# Antibody swaps against an Actinomycetes sigma-70 region 4 protein

The target is an RNA polymerase sigma factor 70 region 4 type 2 domain-containing protein from Actinomycetes.

Target sequence: MSRDTIRRHTSLPRDEWLTKKAAEREAILIYHDDEGHSWTQTAAHFGLHVDTVRRRARRARRDRAAADTHEDPQSST

Starting Fv, with heavy chain (HC) and light chain (LC) each numbered sequentially: VH: EVQLVESGGGLVQPDGSLRLSCAVSGYSILSGVFWNWIRQTPGKGLEWVASVLIDTFLRYNPSVKGRITISRDGSKNTFYLQMNSLRAEDTAVYYCAKPNRYRRFYYFDVWGQGTLVTVSS VL: DIQLTQSPSSLSASVGDRVTITCRASKSVTDKYGNGLNWYQQKPGRAPKLLIYAASRLQSGVPSRFSGSGSGTDFTLTISSLQPEDFATYYCQQSRILPFTFGQGTKVEIK

All structures and outcomes here are a model's predictions, plausible but never checked by experiment.

## HC N100G

HC Asn100, in CDR-H3, has no lasting contact with the target. The candidate with glycine here ranks better than the starting design and becomes the template. Gly100 makes no lasting contact either, so the benefit is probably indirect, perhaps from extra backbone freedom in the loop.

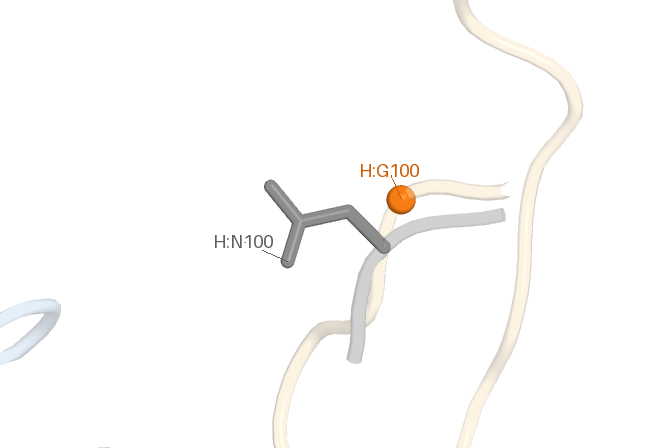
HC N100G, with no target residue near enough to draw; close-ups show the old side chain in gray, the new one in orange and target residues in blue. These views use one predicted model apiece and draw its polar contacts as dashes; the discussion ignores those that don't recur across predictions.

## HC R103T

HC Arg103, also in CDR-H3, brushes target Asp68, Asp72 and Ser75. Swapping it for threonine is predicted to be very harmful, so the template stands. The antibody repositions, leaving Thr103 grazing target Glu26, and HC Arg104 replaces HC Arg101 in the salt bridge to target Asp68. A positive charge near this acidic stretch may matter more than its light contacts suggest.

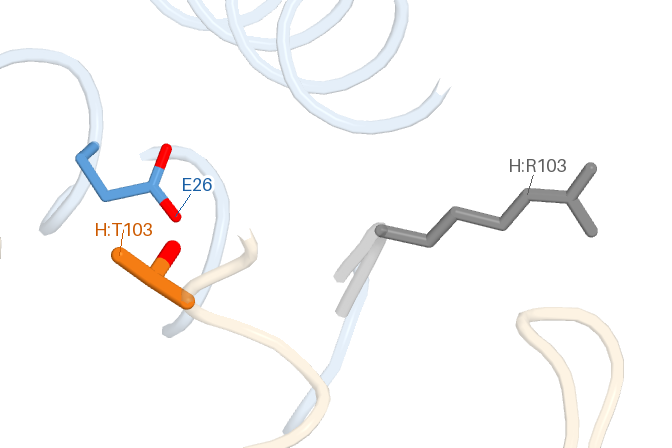
HC R103T, shown with target Glu26.

## HC Y102H

HC Tyr102 lies against target Asp72 and hydrogen-bonds to it. With histidine in its place, the candidate is a far poorer predicted binder and is dropped. The model cannot place it reliably on the target. Histidine is shorter and usually uncharged, so it may offer this acidic region neither tyrosine's reach nor a full positive charge.

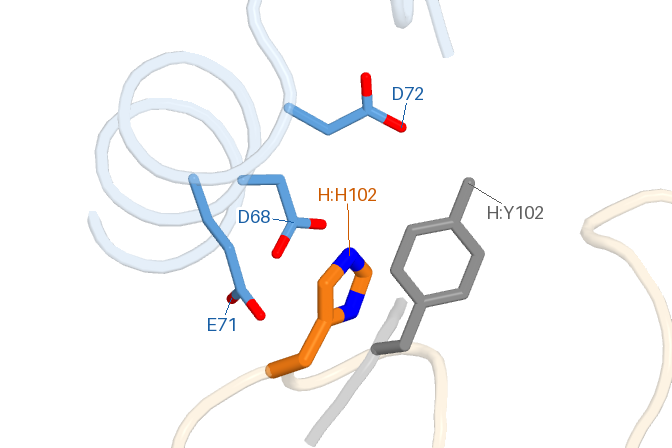
HC Y102H, overlaid on the template's pose near target Asp68, Glu71 and Asp72.

## HC P99S

HC Pro99, at the base of CDR-H3, makes no consistent target contact. Serine is computed to be favorable, and this candidate is the new template. Ser99 also stays off the target, and HC Phe57 loses its contact with target Glu35, so contacts don't explain the gain. Removing proline's backbone constraint may let the loop settle more comfortably.

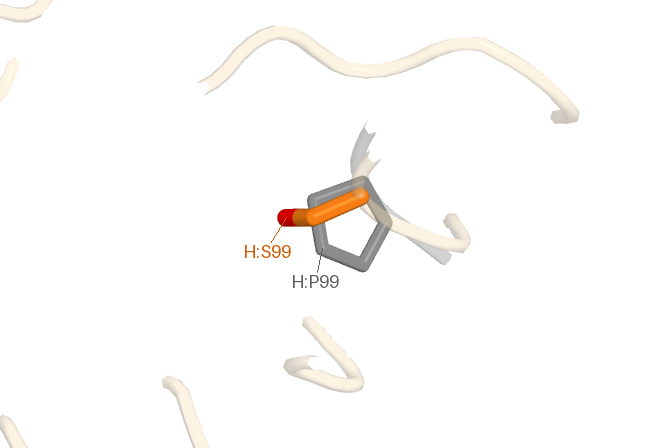
HC P99S, with no target residue close enough to appear.

## HC L58I, Y102R and Y106Q

In the current template, HC Leu58 in CDR-H2 and HC Tyr102 have no stable target contacts, while HC Tyr106 in CDR-H3 hydrogen-bonds to target Glu26. Together, the three swaps are predicted to be beneficial, and all are carried forward.

The binding orientation changes. Ile58 and Gln106 make no stable contacts, and Arg102 only skims target Asp68. HC Arg101 gives up its salt bridge to Asp68 but escapes the like charge of target Arg64, which HC Arg104 now lies against instead. Added positive charge near acidic residues could help, but no single swap can be credited.

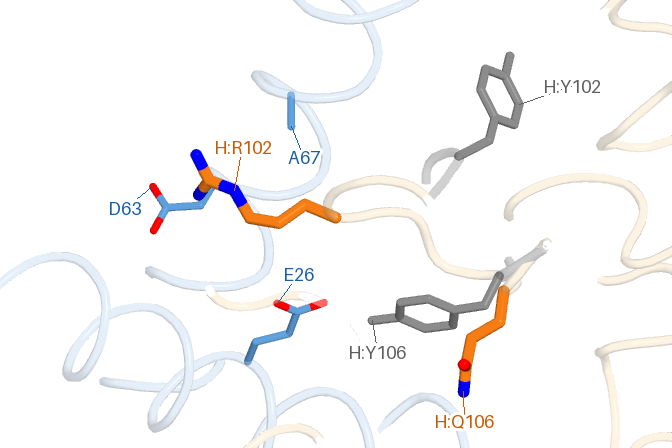
HC Y102R and Y106Q, shown with target Glu26, Asp63 and Ala67.

## HC R104Q

HC Arg104 forms a salt bridge with target Asp34 and rests against the like-charged target Arg64. The glutamine candidate ranks worse, and arginine stays. Gln104 still meets Arg64 and adds a hydrogen bond to target Asp68, but loses Asp34. The salt bridge seems to be worth more than the new bond and the relief from repulsion combined.

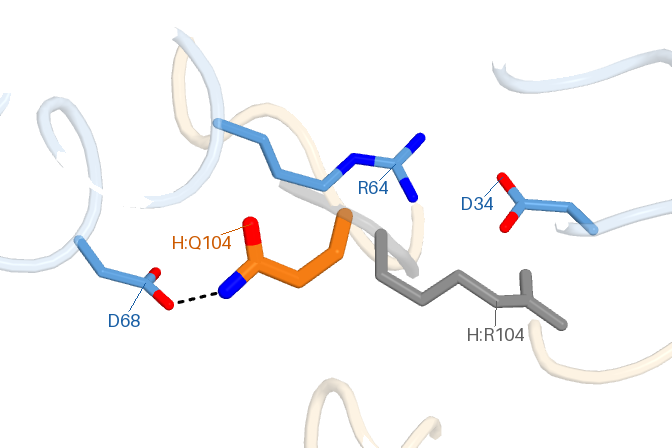
HC R104Q among target Asp34, Arg64 and Asp68.

## HC F57L

HC Phe57, in CDR-H2, nestles against a hydrophobic patch of target Ala27, Ile30, Tyr31 and Phe46. Leucine is computed to be unfavorable and is not kept. It holds on to the rest of the patch but misses Phe46. As the antibody shifts, HC Thr56 picks up target His45 and Phe46, HC Ile54 reaches target Ala27, and HC Arg104 slips off target Arg64. The phenyl ring likely fits this patch better than a smaller, branched side chain.

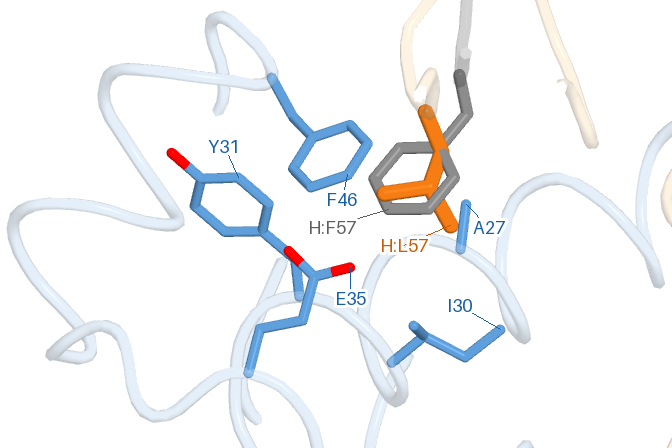
HC F57L beside target Ala27, Ile30, Tyr31, Glu35 and Phe46.

## LC F100R

LC Phe100, in CDR-L3, does not consistently touch the target. Arginine here is predicted to be neutral, leaving the template unchanged. It finds no partner either, which suggests that extra positive charge does little this far from the target.

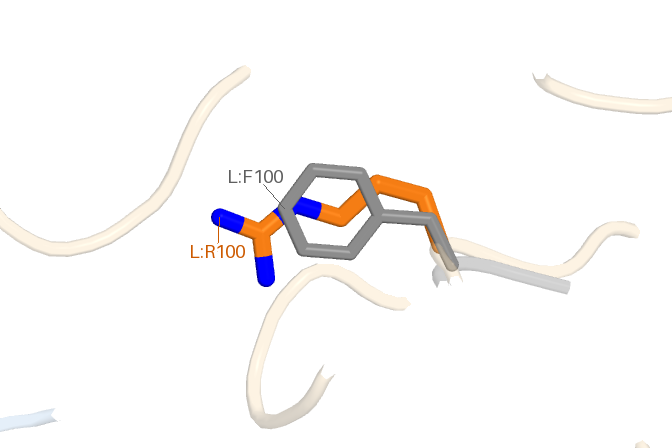
LC F100R, with no target residue within drawing range.

## HC R101Y

HC Arg101 no longer has a persistent target contact in the template. Replacing it with tyrosine gives a poorer predicted binder, which is set aside. Tyr101 does lean on target Glu26 and hydrogen-bond to it, and in the altered pose HC Leu53 gains target Ala23. These additions don't account for the decline; arginine may supply longer-range attraction to the target's acidic residues.

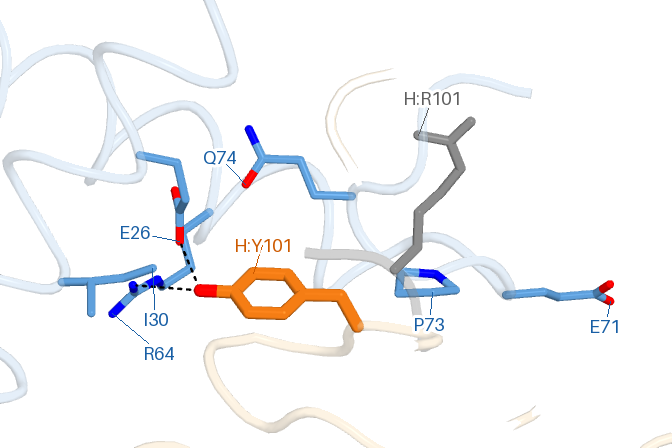
HC R101Y with target residues including Glu26, Ile30, Arg64 and Glu71.

## HC R59Y

HC Arg59, in CDR-H2, lies along target Glu35 and forms a salt bridge with it. Tyrosine is predicted to be strongly deleterious, so the template keeps arginine. No dependable binding mode emerges. The charge pair probably helps anchor CDR-H2 beside the hydrophobic patch, a job an uncharged ring would do poorly.

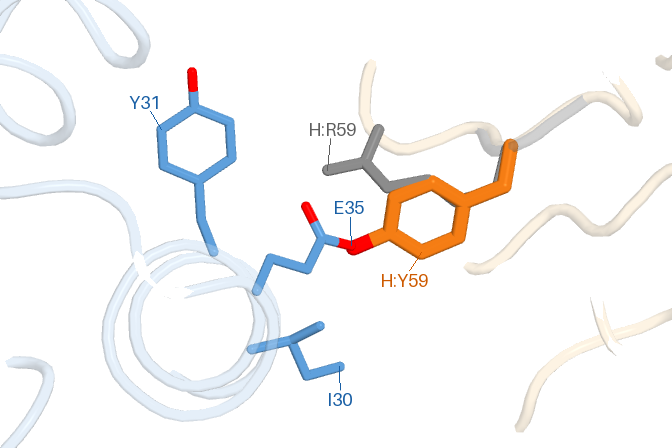
HC R59Y, overlaid on the template's pose near target Ile30, Tyr31 and Glu35.

## HC L53R

HC Leu53, also in CDR-H2, sits against target Ala27. The arginine candidate ranks far worse and is discarded. Its position on the target is too uncertain to read contacts from. Although target Glu24 and Glu26 are nearby, this spot faces a small nonpolar side chain, where a long, charged residue would likely be crowded and poorly solvated.

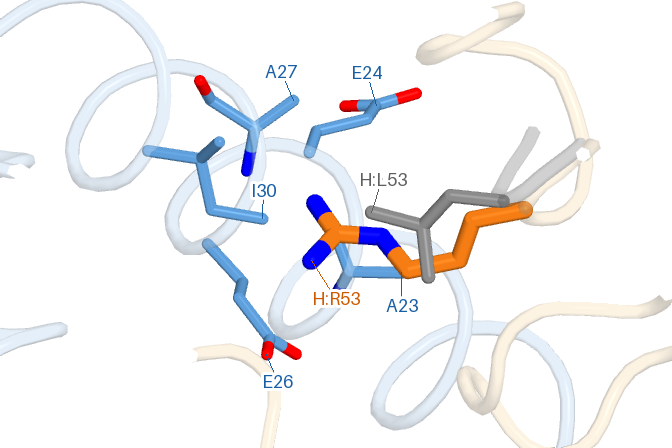
HC L53R, overlaid on the template's pose near target Ala23, Glu24, Glu26, Ala27 and Ile30.

## HC L30F, G32Y and F57W

In CDR-H1, HC Leu30 lightly touches target Glu16 and Thr19, and HC Gly32 grazes target Thr19, Ala23 and Glu26. HC Phe57 occupies the hydrophobic patch. Enlarging all three is computed to be highly unfavorable, and none of the swaps is retained.

In the rearranged complex, Phe30 meets target Asp15 and Glu16 and makes a backbone hydrogen bond with Thr19, while Tyr32 covers target Thr19, Ala22 and Ala23. Trp57 keeps target Ala27 and Ile30 but trades Tyr31 and Phe46 for Ala23 and Glu26. HC Phe34 also loses target Ile30. The combined bulk may push the antibody out of its seat, though the swaps' individual shares can't be separated here.

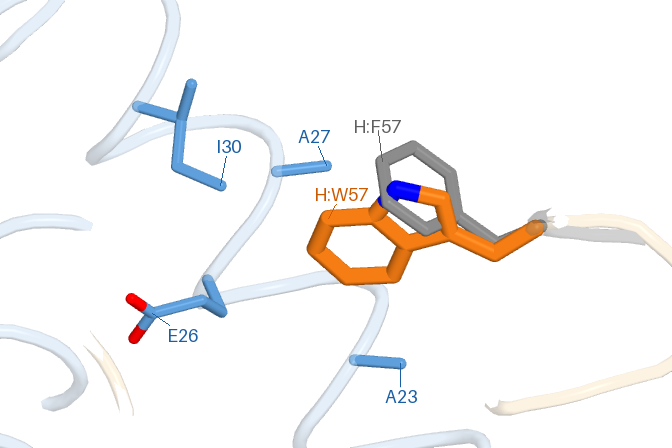
HC F57W, shown with target Ala23, Glu26, Ala27 and Ile30.

## LC Q59Y

LC Gln59, in CDR-L2, just reaches target Gln74. Tyrosine is predicted to be harmless but no improvement, so the template stands. The ring makes fuller contact with Gln74, but that residue lies in a loop near the end of the target chain, which may be too mobile to reward packing.

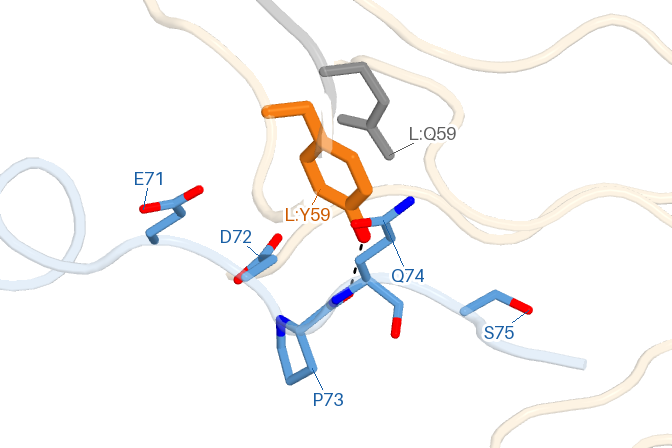
LC Q59Y next to the target stretch from Glu71 to Ser75.

## LC Y33E

LC Tyr33, in CDR-L1, hydrogen-bonds to target Asp33 and rests on target Arg64. The glutamate candidate ranks about level with the template and is not adopted. With the pose adjusted, Glu33 forms a salt bridge to Arg64 but also approaches target Asp34 and Asp68. The new attraction plausibly just offsets that repulsion and the lost tyrosine contacts.

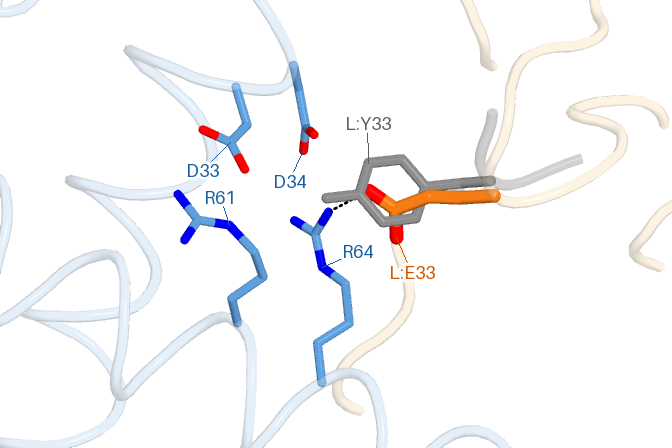
LC Y33E among target Asp33, Asp34, Arg61 and Arg64.

## HC G32Y

HC Gly32 makes only glancing contact with target Thr19, Ala23 and Glu26. On its own, tyrosine here is predicted to be harmful, though less so than the triple swap that included it, and glycine stays. Tyr32 lies across target Ala22, Ala23 and Glu26 and hydrogen-bonds to Glu26, but the antibody moves. Making room for the ring may cost more than those contacts return.

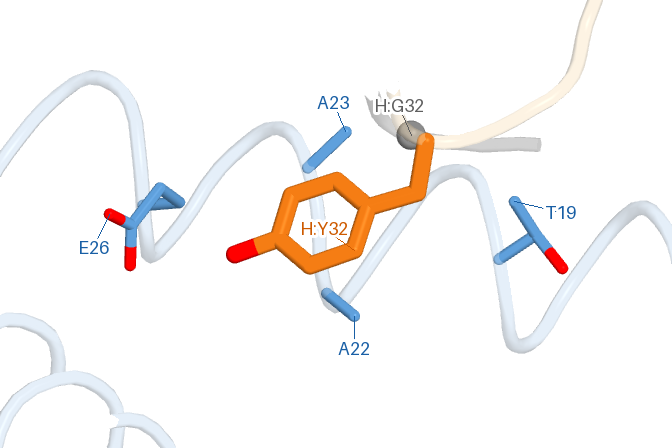
HC G32Y beside target Thr19, Ala22, Ala23 and Glu26.

## The resulting design

The best design carries HC L58I, P99S, N100G, Y102R and Y106Q. It is a far better predicted binder than the start, with a confidently modelled interface.

Final sequence: VH: EVQLVESGGGLVQPDGSLRLSCAVSGYSILSGVFWNWIRQTPGKGLEWVASVLIDTFIRYNPSVKGRITISRDGSKNTFYLQMNSLRAEDTAVYYCAKSGRRRRFQYFDVWGQGTLVTVSS VL: DIQLTQSPSSLSASVGDRVTITCRASKSVTDKYGNGLNWYQQKPGRAPKLLIYAASRLQSGVPSRFSGSGSGTDFTLTISSLQPEDFATYYCQQSRILPFTFGQGTKVEIK

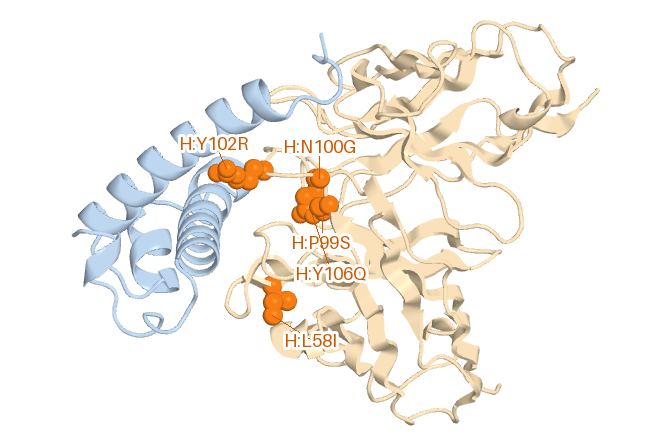
The final complex, with the target in pale blue, the antibody in pale orange and side chains that differ from the start as orange spheres.

## What this target wants

The predictions favor a hydrophobic center on the target's helical surface. HC Phe57 covers target Ala27, Ile30, Tyr31 and Phe46, and does better than leucine. HC Leu53 meets target Ala27 and appears to need a nonpolar side chain. HC Phe34 on target Ile30 and HC Ile54 on target Ala23 and Glu24 complete the patch, though neither was varied.

Around that center, they favor arginines paired with target acids: HC Arg59 with Glu35 and HC Arg104 with Asp34. HC Arg101 and Arg103 also seem worth keeping, and the base of CDR-H3 does better with serine at 99 and glycine at 100. LC Tyr33 contacts target Asp33 and Arg64 but tolerates glutamate.

The swaps to avoid, by these predictions, are removing those arginines or putting arginine at HC 53, histidine at HC 102 or a bulky ring at HC 32. Added contacts alone are a poor guide, since several candidates gain them and still rank no better.